# Side-chain changes in a minibinder against a TIGR04076 family protein

The target was a TIGR04076 family protein from the Terrabacteria group.

Target sequence: MKEKKVIAKVIEVRGKGCDLGIKLGDEYVIDINKSDFCGWAYNAIFPYAFALKFGGSFPWEKEENTTCVACPDPYNTVVFKLTAMDE

Starting binder sequence: GASLSPENIFQAAQSVHALRKSGFMKNPTPETFEKMLKELFKAAKDNGYEDWFRENFDEIAELLGVEDADEVFKELYN

The predicted pose of the binder on its target:
Amino acid sequence: MKEKKVIAKVIEVRGKGCDLGIKLGDEYVIDINKSDFCGWAYNAIFPYAFALKFGGSFPWEKEENTTCVACPDPYNTVVFKLTAMDE
Amino acid sequence: GASLSPENIFQAAQSVHALRKSGFMKNPTPETFEKMLKELFKAAKDNGYEDWFRENFDEIAELLGVEDADEVFKELYN
């Protein structure tokens, strides 16, 4: 099986908005060892993105190849939808 | 830039472990799990945790379900 590309898309921003400027609709390619955005959000995403990359799906999701992960900011939380895609 | 911690590497292996045990890994082969182990090694190495990864290699490989872990270890550390 070939590894998948994992994209994190911002689907929700709570509170006054992300202090680092992450906005609704922003997309990031989740690359191992590198983040183009918030390091705390990246660290929260990585365990899920890693499983998705290798063909994992999550039992709480209706759809395969996707799940949602919130950043750890308790006030201005950003929620990402992770999607694994064939390349 | 973001950096990964050893805990994030364990959590990734634990996530895979849980999905393996539940039957939620699509079409895995022994090669799939070996590649996972090698990718976590690269993540650890690039973030300065290569010695930590060596010390925890057996646990990480077991979580991922790697069958030929000893051969992967020799490849990485020989």

All structures and binding changes described here were predicted by computation, and none was observed experimentally.

## 1. p.Met36Leu

Upon p.Met36Leu, the complex was predicted to form far less readily. Met36, in the binder's second helix, had lain against target Phe50 and Phe54. The variant could not be placed on the target with confidence, so its contacts were unknown. Flexible methionine may have fitted these rings in a way that shorter, branched leucine could not.

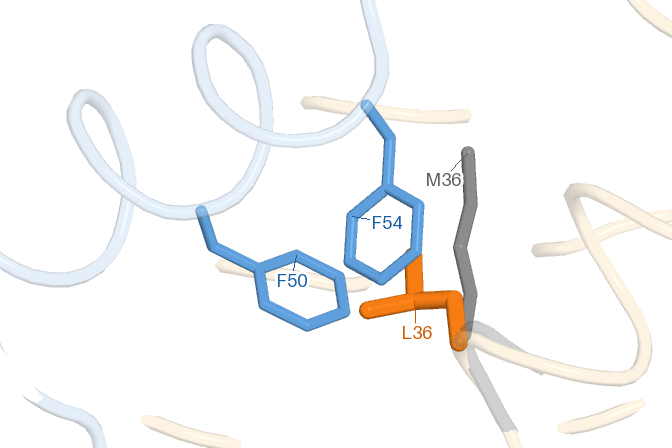
The p.Met36Leu variant laid onto the earlier pose beside target Phe50 and Phe54, with the old side chain gray, the new one orange and target residues blue. Each close-up shows one of several predicted models, with close polar atoms joined by dashes; the description keeps to bonds found in a majority of the models.

## 2. p.Phe24Arg

With p.Phe24Arg, computed binding came out far stronger than for the starting design. In the loop after the binder's first helix, Phe24 had touched target Ser57 and Pro59 and formed a backbone hydrogen bond with Ser57. Arginine kept these interactions, added hydrogen bonding to Ser57 and reached Phe58. Its long stem and polar tip probably suited this partly polar target loop. Binder Lys26 and Lys42 also gained packing against target Gly55 and Ile32, respectively. The variant became the running best.

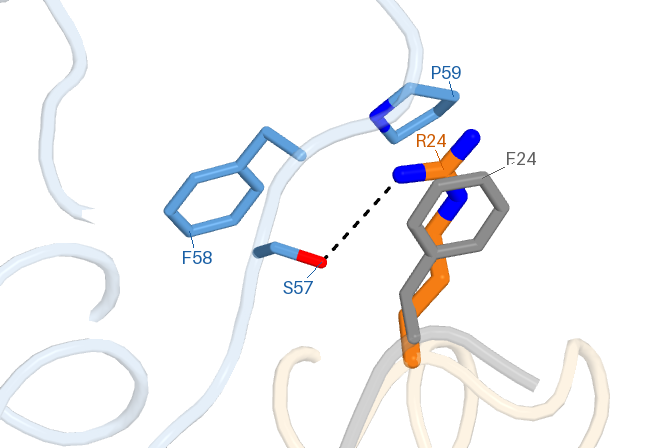
The p.Phe24Arg change with target Ser57, Phe58 and Pro59.

## 3. p.Lys42Phe

The model suggested that p.Lys42Phe might leave the binder about as potent at binding as the running best. Phenylalanine lost the contact that lysine had made from the second helix to target Ile32, and found no lasting replacement. That contact apparently mattered little, and the change was not kept.

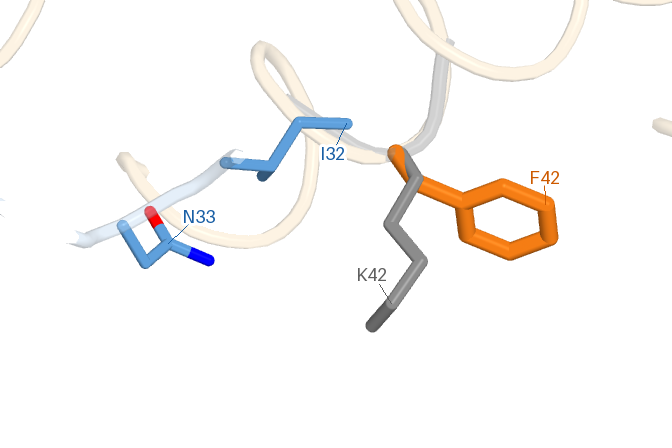
The p.Lys42Phe change with target Ile32 and Asn33.

## 4. p.Pro6Ala, p.Asn8Met and p.Lys45Arg

When p.Pro6Ala, p.Asn8Met and p.Lys45Arg were introduced, predicted binding was essentially unchanged. Binder positions 6 and 45 made no stable target contact before or after. In the first helix, Met8 touched target Asn43, as asparagine had, and extended to Pro47. Binder Leu4 and Ser5 also gained interactions with Asn43. These additions brought no net benefit, and the set was dropped.

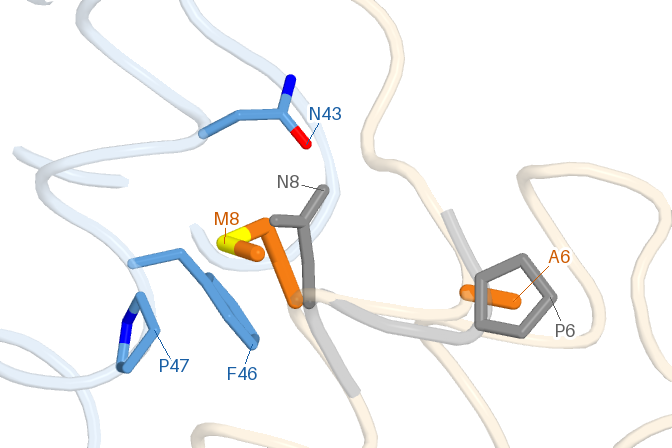
The p.Asn8Met and p.Pro6Ala changes with target Asn43, Phe46 and Pro47.

## 5. p.Ser15Ile

For p.Ser15Ile, modelled binding improved relative to the running best. Ser15, in the first helix, had hydrogen-bonded to the backbone of target Pro47. Isoleucine gave up that bond and nestled against Pro47, Tyr48 and Phe58, suggesting that this ring-lined patch favored hydrophobic bulk over a small hydroxyl group. Binder Leu4 and Ser5 again gained contacts with target Asn43. The change was carried forward.

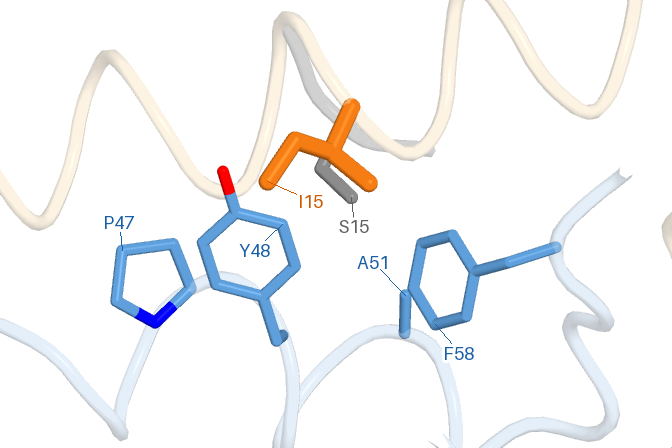
The p.Ser15Ile change with target Pro47, Tyr48, Ala51 and Phe58.

## 6. p.Arg20Leu

Upon p.Arg20Leu, the complex was expected to form about as readily as before. Neither side chain at this first-helix position engaged the target consistently, which probably explained why losing the charge mattered so little. Arg20 was retained.

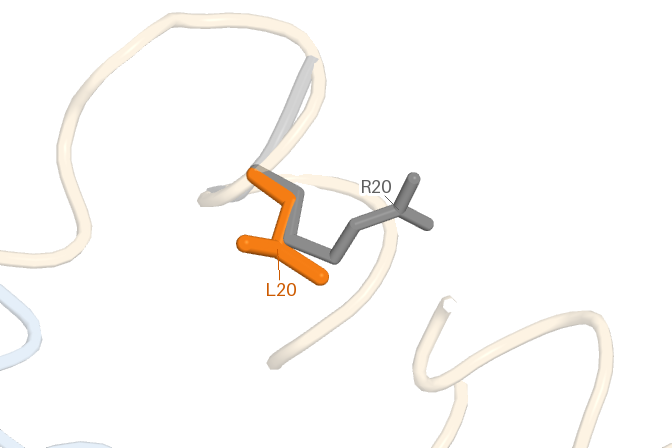
The p.Arg20Leu change, with no target residue close enough to be drawn.

## 7. p.Gly65Ser

With p.Gly65Ser, predicted binding came out about equal to the running best. This binder loop position lay away from the target with either residue. Elsewhere, binder Glu39 lost contact with target Ile32 at no evident cost. The change was set aside.

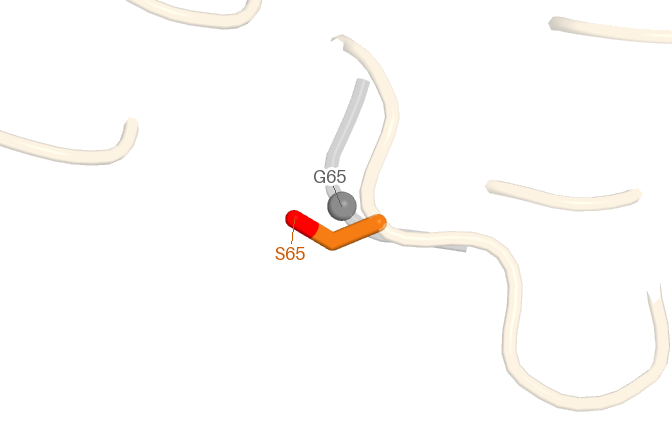
The p.Gly65Ser change, with no target residue near enough to be shown.

## 8. p.Thr32Ile

According to the model, p.Thr32Ile might render the binder less potent at binding the target. Thr32, in the second helix, had only grazed target Met1 and Phe54, whereas isoleucine packed against both. The contacts did not explain the loss, since closer hydrophobic packing would ordinarily help. Threonine stayed.

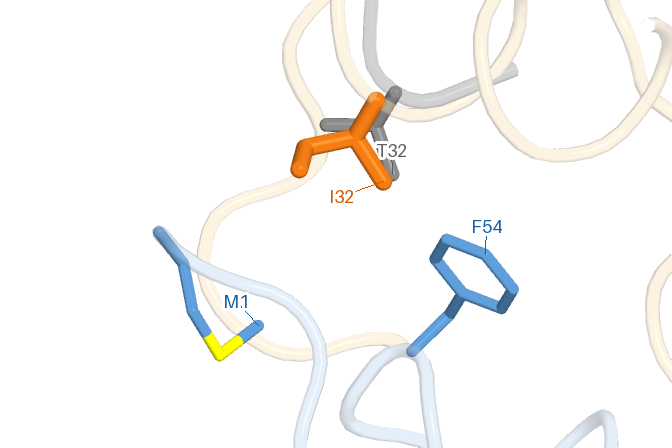
The p.Thr32Ile change with target Met1 and Phe54.

## 9. p.Ser5Thr, p.Glu39Asp and p.Tyr49His

When p.Ser5Thr, p.Glu39Asp and p.Tyr49His were introduced, computed binding improved. In the second helix, the shorter Asp39 no longer touched target Phe54, but kept the salt bridge to Lys53, the contact with Ile32 and the proximity to the like-charged Glu3. In the binder's opening loop, Thr5 lost serine's backbone hydrogen bond to target Asn43, while binder Asn8 switched its hydrogen bond from the backbone of Asn43 to the side chain. Position 49, in the third helix, remained outside the interface. The contacts offered no clear explanation, and no single change could be credited. All three entered the running best.

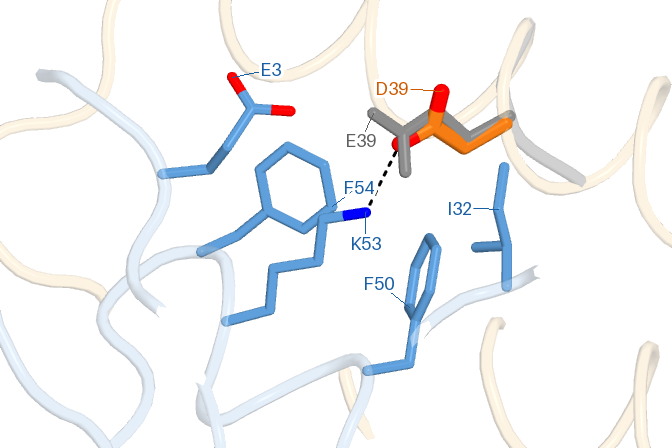
The p.Glu39Asp change with target Glu3, Ile32, Phe50, Lys53 and Phe54.

## 10. p.Ser3Gln

For p.Ser3Gln, predicted binding persisted largely unchanged. This residue of the opening loop hydrogen-bonded to target Asn43 through its backbone, which glutamine could do as well as serine. Binder Lys26 also ceased to lie near the like-charged target Lys4, without apparent benefit. The change was not adopted.

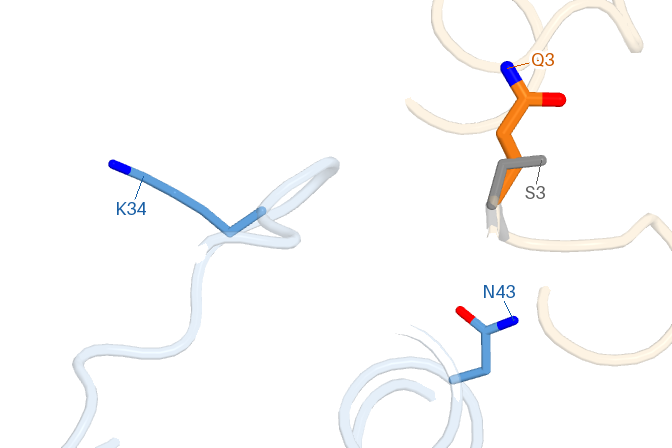
The p.Ser3Gln change with target Lys34 and Asn43.

## 11. p.Pro28Phe

Upon p.Pro28Phe, the complex was predicted to form less readily. Pro28, in the loop before the second helix, had brushed target Met1, and phenylalanine found no stable contact. Binder Asn27 now touched Met1, but Lys26 lost its backbone hydrogen bond to target Gly55. Proline's rigidity may have held the loop in a favorable shape, and it was retained.

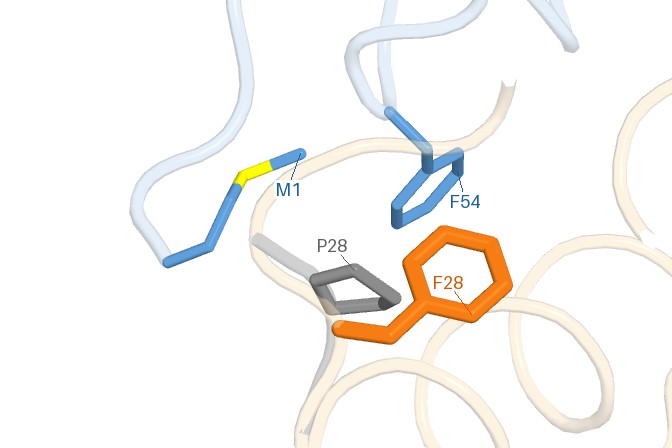
The p.Pro28Phe change with target Met1 and Phe54.

## 12. p.Ala2Gly

With p.Ala2Gly, modelled binding came out about level with the running best. Near the binder's amino terminus, Ala2 had rested on target Gly39, whereas glycine only skimmed Gly39 and Ser35. The methyl group seemed to contribute little, and the running best stood.

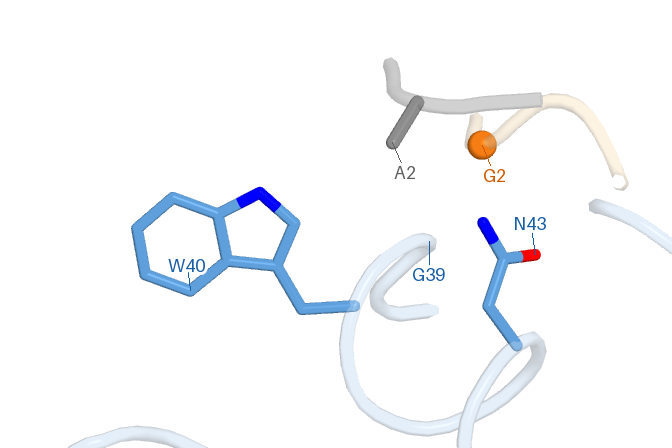
The p.Ala2Gly change with target Gly39, Trp40 and Asn43.

## 13. p.Thr5Ile, p.Pro28Arg and p.Leu40Met

Together, p.Thr5Ile, p.Pro28Arg and p.Leu40Met were predicted to render the binder less potent at binding. In the second helix, Leu40 had spanned target Phe46 and Phe50, but methionine reached only Phe50. Arg28 lost proline's light touch on target Met1, and Ile5 gained a backbone hydrogen bond to target Asn43. Binder Ala43 and Asp39 picked up target Phe46 and Phe54, respectively, while binder Lys35 lost packing against target Glu3. Poorer packing at position 40 or removal of the proline could have been responsible, but the effects were inseparable. None was kept.

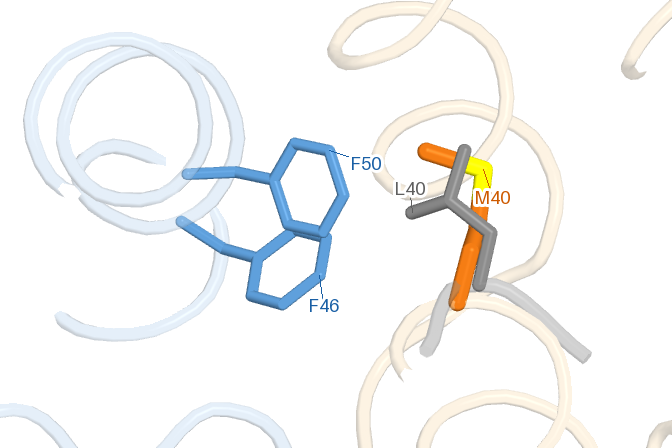
The p.Leu40Met change with target Phe46 and Phe50.

## 14. p.Ala12Gly, p.Leu19Phe and p.Asp46Glu

When p.Ala12Gly, p.Leu19Phe and p.Asp46Glu were introduced, predicted binding was greatly weakened. In the first helix, Ala12 had fitted against target Phe46, Pro47 and Phe50, whereas glycine only grazed the latter two. Phe19 kept leucine's contacts with target Gly56, Ser57 and Phe58 and added Ala51. Binder Val16 lost its packing on Ala51, as did Arg24 on Ser57. Glu46, in the second helix, made fuller contact with target Asn33. Glycine may have left a cavity and loosened the helix, or the larger ring may have crowded its neighbors. The set was rejected with the cause unresolved.

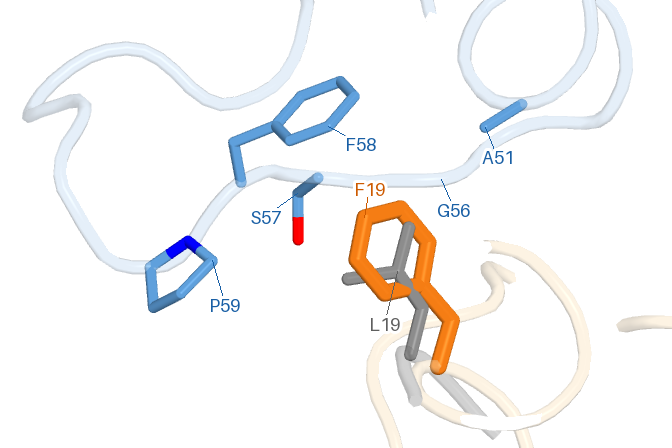
The p.Leu19Phe change with target Ala51, Gly56, Ser57, Phe58 and Pro59.

## 15. p.Leu4Pro, p.Ile9Val and p.Val16Ala

For p.Leu4Pro, p.Ile9Val and p.Val16Ala combined, computed binding deteriorated. In the first helix, Ala16 lost valine's contacts with target Phe50 and Ala51, while position 9 remained in marginal contact with Phe46. Pro4 kept target Tyr42 and Phe46 but exchanged Asn43 for Asn33. Binder Ala2 gained interactions with target Ser35 and Tyr42, whereas Met25 lost target Gly56 and Asp39 lost its salt bridge to Lys53. Reduced hydrophobic filling at position 16 was a plausible but unisolated cause. The changes were discarded.

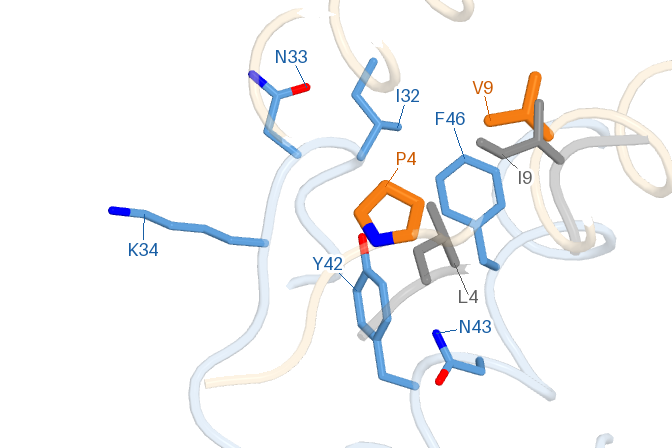
The p.Leu4Pro and p.Ile9Val changes with target Ile32, Asn33, Lys34, Tyr42, Asn43 and Phe46.

## 16. p.Ala2Gly, p.Arg24Lys and p.Asp39Glu

Upon p.Ala2Gly, p.Arg24Lys and p.Asp39Glu, the complex was expected to form less readily. Lys24 preserved the backbone hydrogen bond with target Ser57 but lost arginine's packing along Ser57, Phe58 and Pro59. Glu39 kept its salt bridge and regained target Phe54, Gly2 barely reached target Gly39, and binder Asn8 lost its hydrogen bond to target Asn43. Because p.Ala2Gly alone had been neutral, position 24, position 39 or both seemed the likelier source of the loss. The running best was retained.

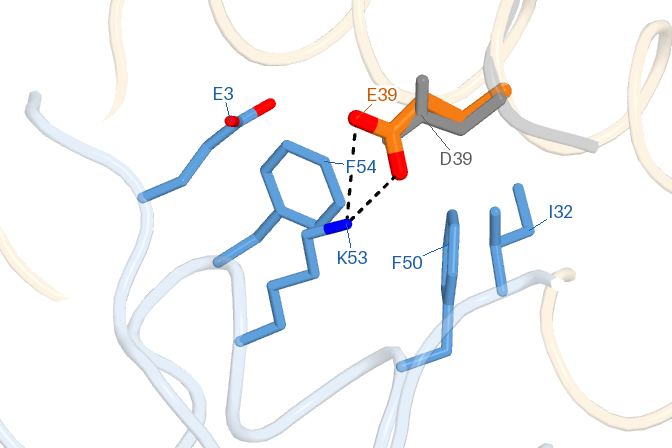
The p.Asp39Glu change with target Glu3, Ile32, Phe50, Lys53 and Phe54.

## The best design and what the target favored

The best design was variant 9, carrying p.Ser5Thr, p.Ser15Ile, p.Phe24Arg, p.Glu39Asp and p.Tyr49His. Its interface was modelled with confidence, and its predicted binding was far stronger than that of the starting design.

Final binder sequence: GASLTPENIFQAAQIVHALRKSGRMKNPTPETFEKMLKDLFKAAKDNGHEDWFRENFDEIAELLGVEDADEVFKELYN

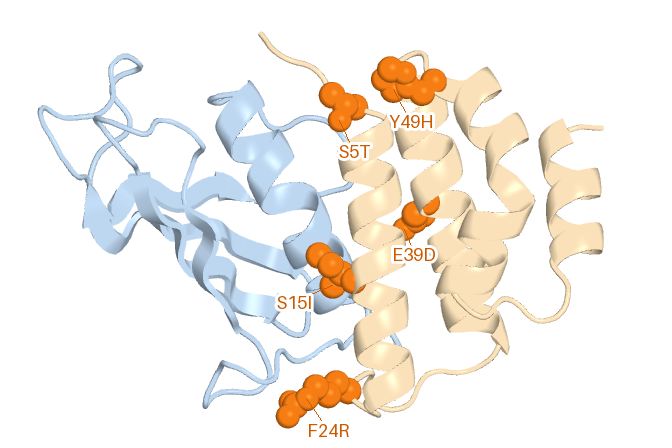
The whole final complex, with the target pale blue, the binder pale orange and side chains differing from the start as orange spheres.

The predictions favored hydrophobic coverage of the target's aromatic surface from Phe46 to Phe58, supplied by binder Ala12, Ile15, Val16, Leu19, Met25, Met36 and Leu40, with Leu4 extending it to target Tyr42. The clearest preferences were isoleucine over serine at position 15, methionine over leucine at 36 and arginine over phenylalanine at 24. Around this core, binder residues 3, 24 and 26 made backbone hydrogen bonds to target Asn43, Ser57 and Gly55, respectively. Binder Lys35 paired with target Glu3, and an acidic residue at 39, aspartate in the best design, paired with target Lys53.

The predictions argued against replacing binder Pro28 or putting isoleucine at 32. Less directly, because they came in combinations, they also disfavored shrinking residues 12 or 16, enlarging 19, and using lysine at 24 or methionine at 40. The single changes tried at binder positions 2, 3, 20, 42 and 65 made little predicted difference.